# Side-chain changes in a minibinder for a Burkholderia immunity protein

An arginine at the end of a strand, with acidic residues nearby and a polar loop just beyond it, marked the site on this target, an NTF2 fold immunity protein from Burkholderia. Its partner was a helical minibinder of 67 residues. All structures and binding outcomes described here were predicted by computation, not measured.

Target sequence: MQLPMTGGEMTPTERLTTFIADMLRWETALEAKRRALRGNQNSSVHEQMLTDARDALNQIFTEHLSAKALATKAQSRLDLLPSGRPPEFAQQVLDDTESKVGKTIYIETFNEKGLAQRLRYALVMEHDEPKIDAVYDWRRSTNKWEKQESI

Starting binder: MLSEEEYARREYEMRGDGAARAAQFYRILRRLLRSRRAAGPGAPPSPAEREDAERLEVLYRSYLEEQ

Modelled complex:
């Protein structure tokens, strides 16, 4: 722990790590609730579960996403409320990949399960705080980063 | 590689179960179909299209194994 930094601003890596942890917790809690409610025919219970999940996800997105990403890249996940196993957000942040190009900070992650997906998050500063602005998917067929339409 | 109708059926099935792969499936499917429509009927799949089709198969197979 670095005491001179504890009262300061969150670093880009800390932002991304916290976002991924929040998303993983959200995703796994929702999956557990879905499994517990399988076979339950009460539609009101299912609707309340989804309402609560959407509200929680919106809070996570509001905390961590840039204004542009919140406005343009958040809606798909808010509509779908996806969960499952293995979790999409079981991602490892690759600390040694942080780079800055202009005002944008890039950090890569890797999820060894499912698609074995390598991602690259773009972060920008808003009001002196790093915010997640976009995510890119590594395409092995073209050896290029391709921007995802949603986070 | 499947037809657009077959992929849509899989997406609907997965979305109804709330599987995590529905969001990834939807993103990749939209990208694949945009590319296929631009290429026109009868065009052989490009390498990028084949990669996306393989990803869609992985996601669907993972969904079935969890059922």

In the starting model, that arginine, Arg139, met Ala48, Glu51 and Asp52 from the binder's third helix. Farther along the helix, Arg55, Val58 and Leu59 rested against target Leu115. The binder's second helix presented arginines to the target's Glu88, Asp137, Glu146 and Glu149, while the loop before it lay along target residues 83 to 85. This binder served as the first running best, and each mutation was made on the running best and compared with it.

1. R21I left computed binding about the same. Arg21, in the binder's loop, had leaned on target Arg85 and hydrogen-bonded to its backbone, whereas isoleucine found no lasting contact. The arginine's interactions therefore seemed to bring little net benefit. The starting design remained the running best.

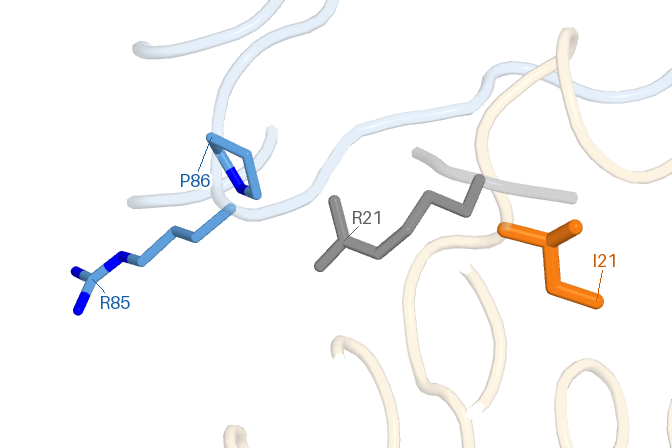
R21I beside target Arg85 and Pro86, with the old side chain in gray, the new one in orange and target residues in blue. Throughout, dashed lines are the polar contacts of just the one model drawn; the description keeps to bonds found in a majority of the models.

2. With E51L, computed binding went down sharply. Glu51, in the third helix, had fitted against target Arg139, Arg140 and Ser141, hydrogen-bonding to the backbone of the latter two and to the serine side chain. Leucine's side chain cannot form such bonds, which probably explained the loss, although the design gave no reliable pose in which to check. It was discarded.

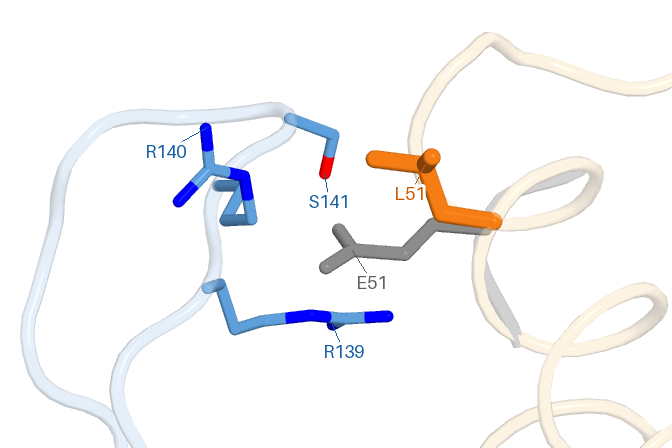
E51L laid onto the earlier design's pose, with target Arg139, Arg140 and Ser141.

3. A48W made no appreciable difference to computed binding and was not kept. Like alanine, tryptophan at this third-helix position hydrogen-bonded to target Arg139 through its backbone, and the large ring added no steady contact. A few interactions elsewhere lapsed without evident cost, including that of binder Gln24 with target Glu88.

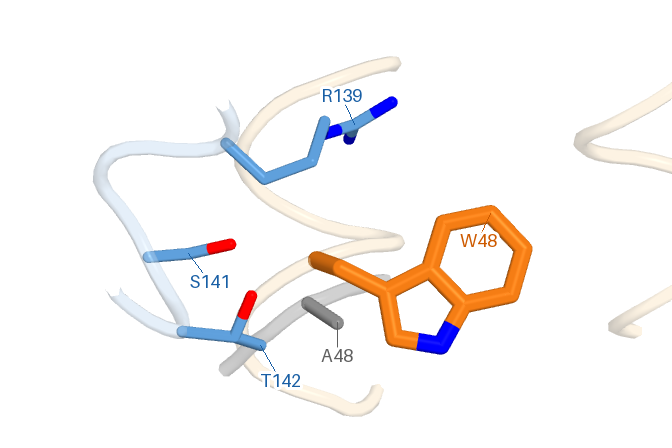
A48W with target Arg139, Ser141 and Thr142.

4. Computed binding held roughly level after A19T. Alanine and threonine at this binder loop position both only grazed target Pro82 and Ser83, so the added hydroxyl apparently had little to engage. Binder Glu66 also lost its hold on target Arg85. The running best stayed as it was.

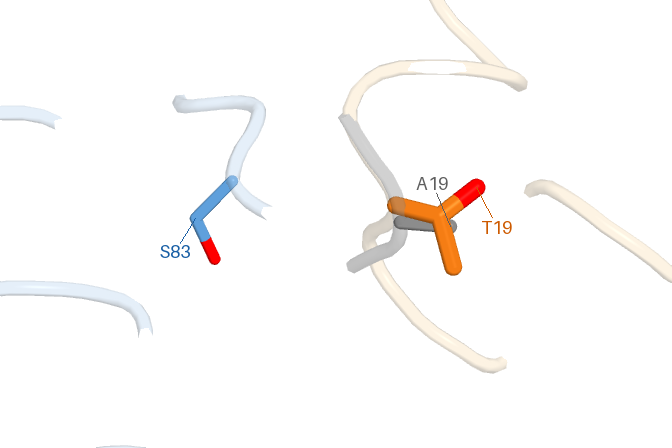
A19T near target Ser83.

5. R21S sent computed binding up, and this design became the running best. Serine gave up the arginine's contacts with target Arg85 and made no steady ones of its own. Isoleucine had done the same without a gain, so the contacts did not explain the result. A small polar residue may simply have suited the binder's loop better.

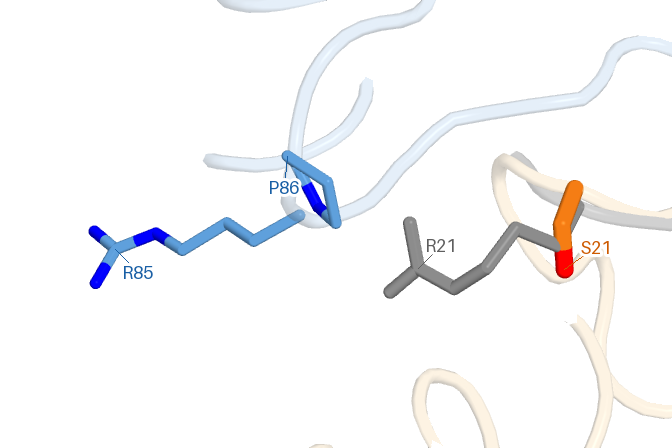
R21S beside target Arg85 and Pro86.

6. With R31K, computed binding went up, and the mutation was carried forward with Ser21. In the second helix, Arg31 had formed salt bridges to target Asp137 and Glu146 while pressing against the like-charged Arg139. Lysine kept the Glu146 bridge and remained near Arg139 without packing against it. The pose also shifted: binder Asp17 gained a backbone hydrogen bond to target Arg38, and binder Ala20 and Tyr26 settled against target Arg85 and Leu80, respectively, as binder Arg15 and Gly18 lost contacts. The benefit may have come from this wider rearrangement.

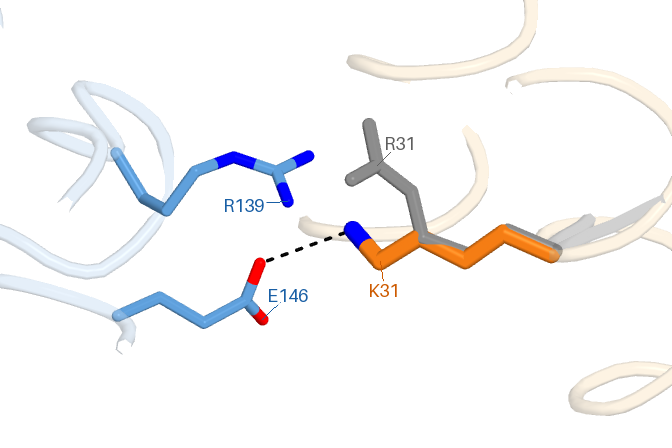
R31K with target Arg139 and Glu146, the old binder laid onto the new pose.

7. E51Q brought computed binding down and was dropped. In the running best, binder Glu51 now had a salt bridge to target Arg139 as well as its hydrogen bonds. Glutamine, similar in shape but neutral, still hydrogen-bonded to target Arg139 and Ser141, yet lost the bridge and the bond to the Arg140 backbone. The negative charge thus appeared to matter.

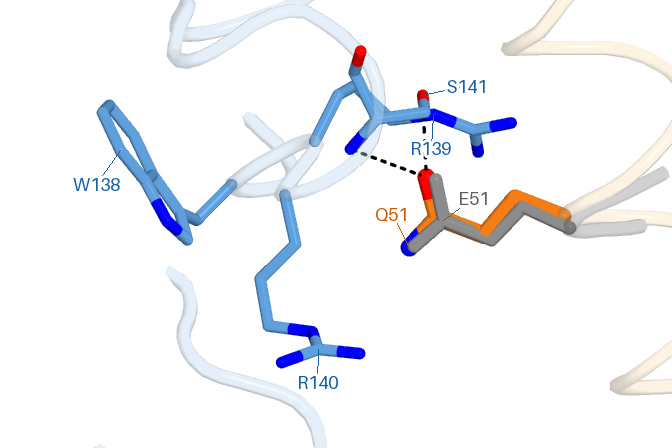
E51Q among target Trp138, Arg139, Arg140 and Ser141.

8. After E51D, computed binding fell steeply. Aspartate preserved the salt bridge to target Arg139 but made none of the hydrogen bonds to Arg140 and Ser141, presumably because it is a methylene group shorter. The link between binder Asp17 and target Arg38 also disappeared. Together with leucine and glutamine, this suggested that the position needed both charge and reach, and Glu51 stayed.

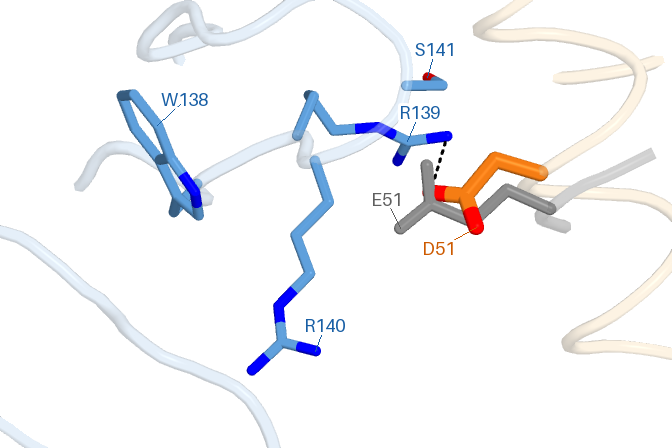
E51D among target Trp138, Arg139, Arg140 and Ser141.

9. Computed binding went down with A20D, which was set aside. Ala20, in the binder's loop, had nestled against target Glu31, Gly84 and Arg85. Aspartate still touched Arg85 and gained a salt bridge to target Arg35, but it placed a negative charge near Glu31, and binder Asp17 lost its bond to target Arg38. These costs seemingly outweighed the new bridge.

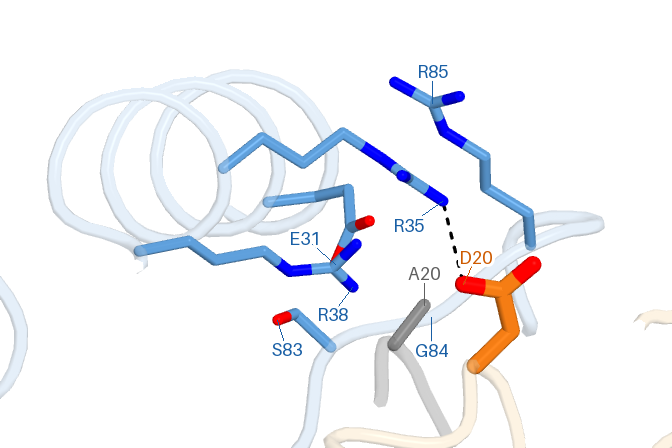
A20D with target Glu31, Arg35, Arg38, Gly84 and Arg85.

10. A20I lowered computed binding and was not adopted. Isoleucine lost alanine's close fit and merely brushed target Ser83 and Gly84. Binder Glu51 gained contact with target Arg140, but binder Asp17 and Arg27 parted from target Arg38 and Leu80, respectively. Since no charge had been added, the likely difficulty was fitting a bulky, branched side chain into a space suited to a methyl group.

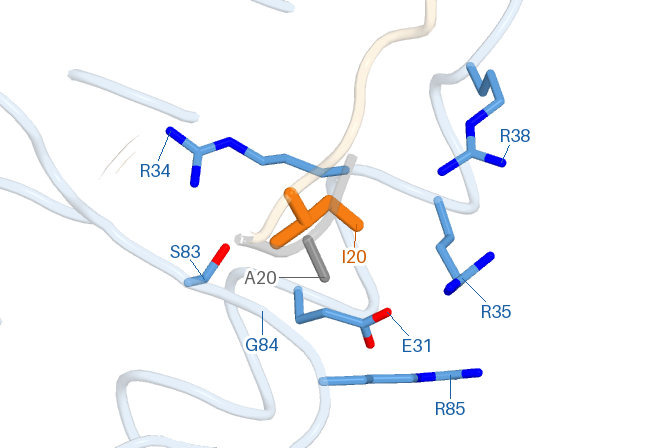
A20I with target Glu31, Arg38, Ser83, Gly84 and Arg85.

11. The A20E design showed a drop in computed binding. Glutamate lay against target Ser83 and Gly84, with a main-chain hydrogen bond to Ser83, but its charge came close to target Glu27 and Glu88. Binder Asp17 and Arg27 lost the same contacts as with isoleucine. Every replacement tried here was larger than alanine, which pointed to a size limit, perhaps compounded by repulsion for the acids. Ala20 was retained.

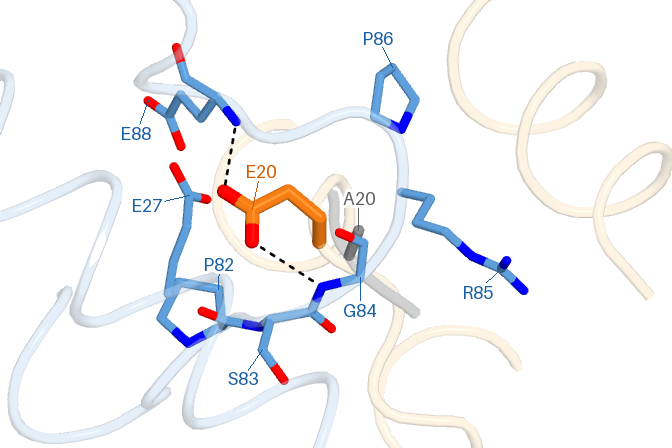
A20E with target Glu27, Ser83, Gly84 and Glu88, the old binder laid onto the new pose.

12. D52E drove computed binding far down, so Asp52 stayed in the third helix. Either acid formed a salt bridge with target Arg139, and the local contacts did not account for so large a change. Elsewhere, binder Glu51 gained contact with target Arg140, while binder Asp17 and Tyr26 let go of target Arg38 and Leu80. Accommodating the longer side chain may have disturbed the fit across the interface.

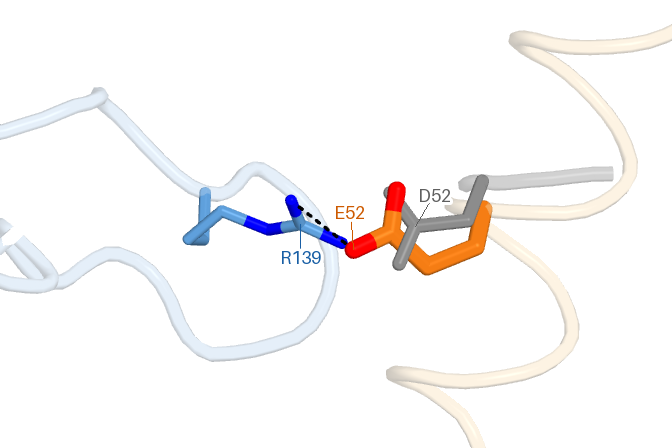
D52E beside target Arg139.

13. With E66S, computed binding went down, leaving the running best unchanged. Glu66, at the end of the binder's third helix, had only skimmed target Arg85, and serine made no stable contact. Loss of a longer-range attraction to that arginine was a plausible cause, though the contacts offered thin evidence.

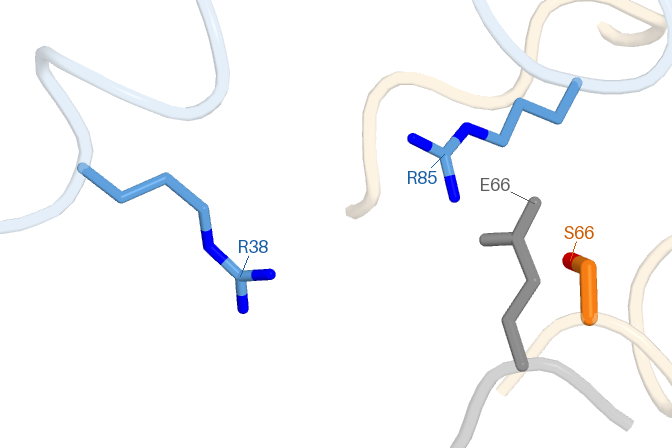
E66S with target Arg38 and Arg85.

14. P47N took computed binding down and was not kept. Both residues made only glancing contact with target Ser141. Proline restricts the backbone and may have steadied this early part of the binder's third helix. The bond from binder Asp17 to target Arg38 vanished too, but it had done so after mutations at several distant positions and said little about this one.

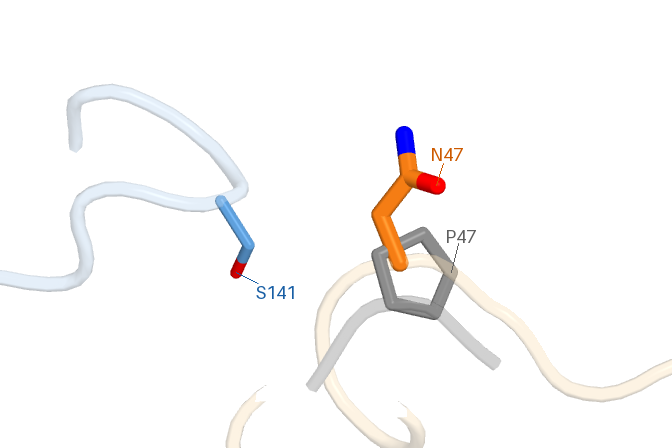
P47N near target Ser141.

15. Computed binding went up with A48N, making this design the running best. Asparagine retained alanine's backbone hydrogen bond to target Arg139, and it also packed against that arginine and hydrogen-bonded to target Ser141. Tryptophan had brought no gain here, so the benefit probably came from a compact polar group able to pair with the target's loop.

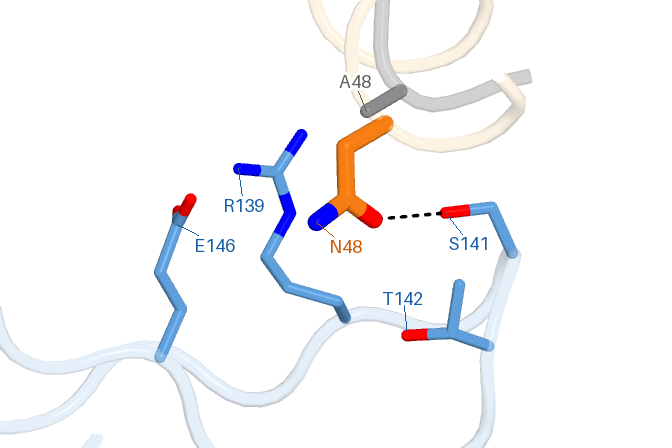
A48N with target Arg139, Ser141, Thr142 and Glu146.

16. R55D caused a large fall in computed binding and was discarded. Arg55, in the third helix, had lain along target Leu115 and Gln117 and formed a salt bridge with Asp137, despite the nearby charge of Arg139. Aspartate still touched Leu115 but paired with target Arg139 and Arg140 instead. The pose shifted, and although some contacts formed elsewhere, binder Arg27 lost target Leu80, Glu88 and Ser150. The new salt bridges apparently could not repay what was lost.

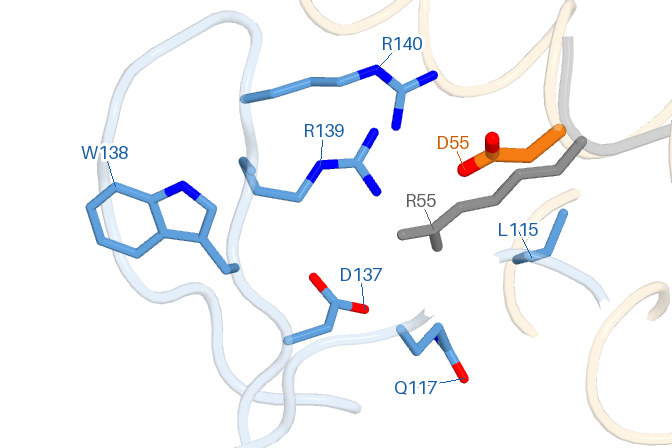
R55D with target Leu115, Gln117, Asp137, Arg139 and Arg140.

17. After N48D, computed binding went down by a wide margin, and Asn48 was retained. Aspartate kept the backbone hydrogen bond and added a salt bridge to target Arg139, but lost the packing there and the bond to Ser141. It also sat near the like-charged target Glu146, while binder Pro47 and Arg27 lost their contacts with target Ser141 and Ser150, respectively. A neutral amide seemed better suited to a spot flanked by both kinds of charge.

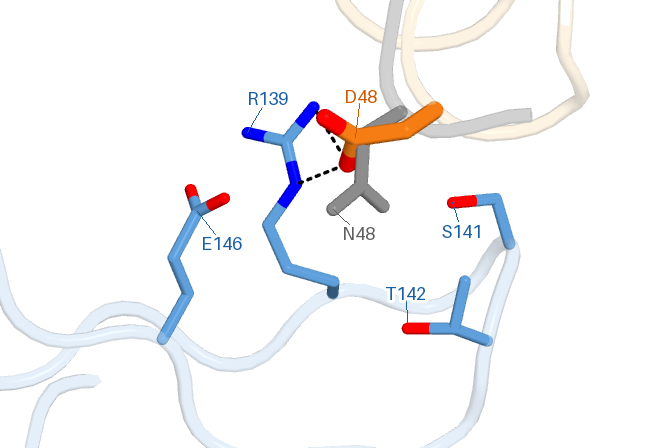
N48D with target Arg139, Ser141, Thr142 and Glu146.

The best design overall was design 15, which combined R21S, R31K and A48N. Its computed binding was far above that of the starting binder, and its interface was predicted with confidence.

Final binder: MLSEEEYARREYEMRGDGAASAAQFYRILRKLLRSRRAAGPGAPPSPNEREDAERLEVLYRSYLEEQ

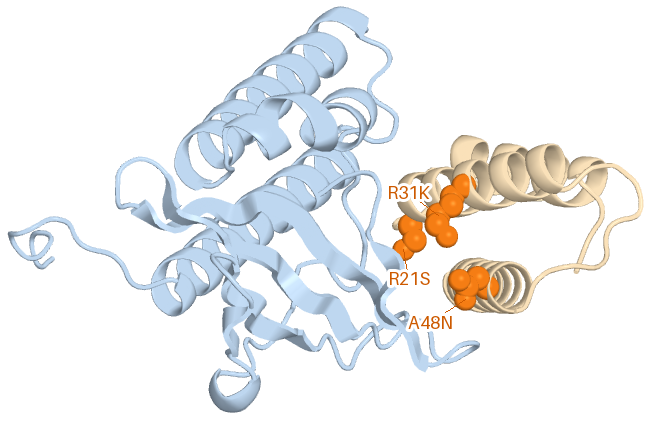
The whole final complex, with the target in pale blue, the binder in pale orange and the side chains that differ from the start as orange spheres.

The predictions favored a binder that surrounded target Arg139 and the following loop with closely fitted polar side chains: a neutral asparagine at 48, a glutamate at 51 long enough to reach the loop's backbone, and a short aspartate at 52. Proline was preferred at 47, and arginine at 55, where it paired with target Asp137. Binder Val58 and Leu59 covered target Leu115, though neither was varied.

In the binder's second helix, lysine was favored over arginine at 31, opposite target Glu146. Binder Arg27 and Arg34 supplied salt bridges to target Glu88 and Glu149, and binder Ala23 and Tyr26 rested on target Pro82 and Leu80, although these positions also went untested. The binder's loop did best with small residues, alanine at 20 and serine at 21, and glutamate was preferred at 66, near target Arg85.

The predictions disfavored larger or acidic residues at binder position 20, removal of the charge at 51, a change in the length of the acid at 51 or 52, and aspartate at 48 or 55. An added salt bridge to target Arg139 was not enough to raise computed binding, which appeared to depend also on side-chain reach, hydrogen bonding and the neighboring charges.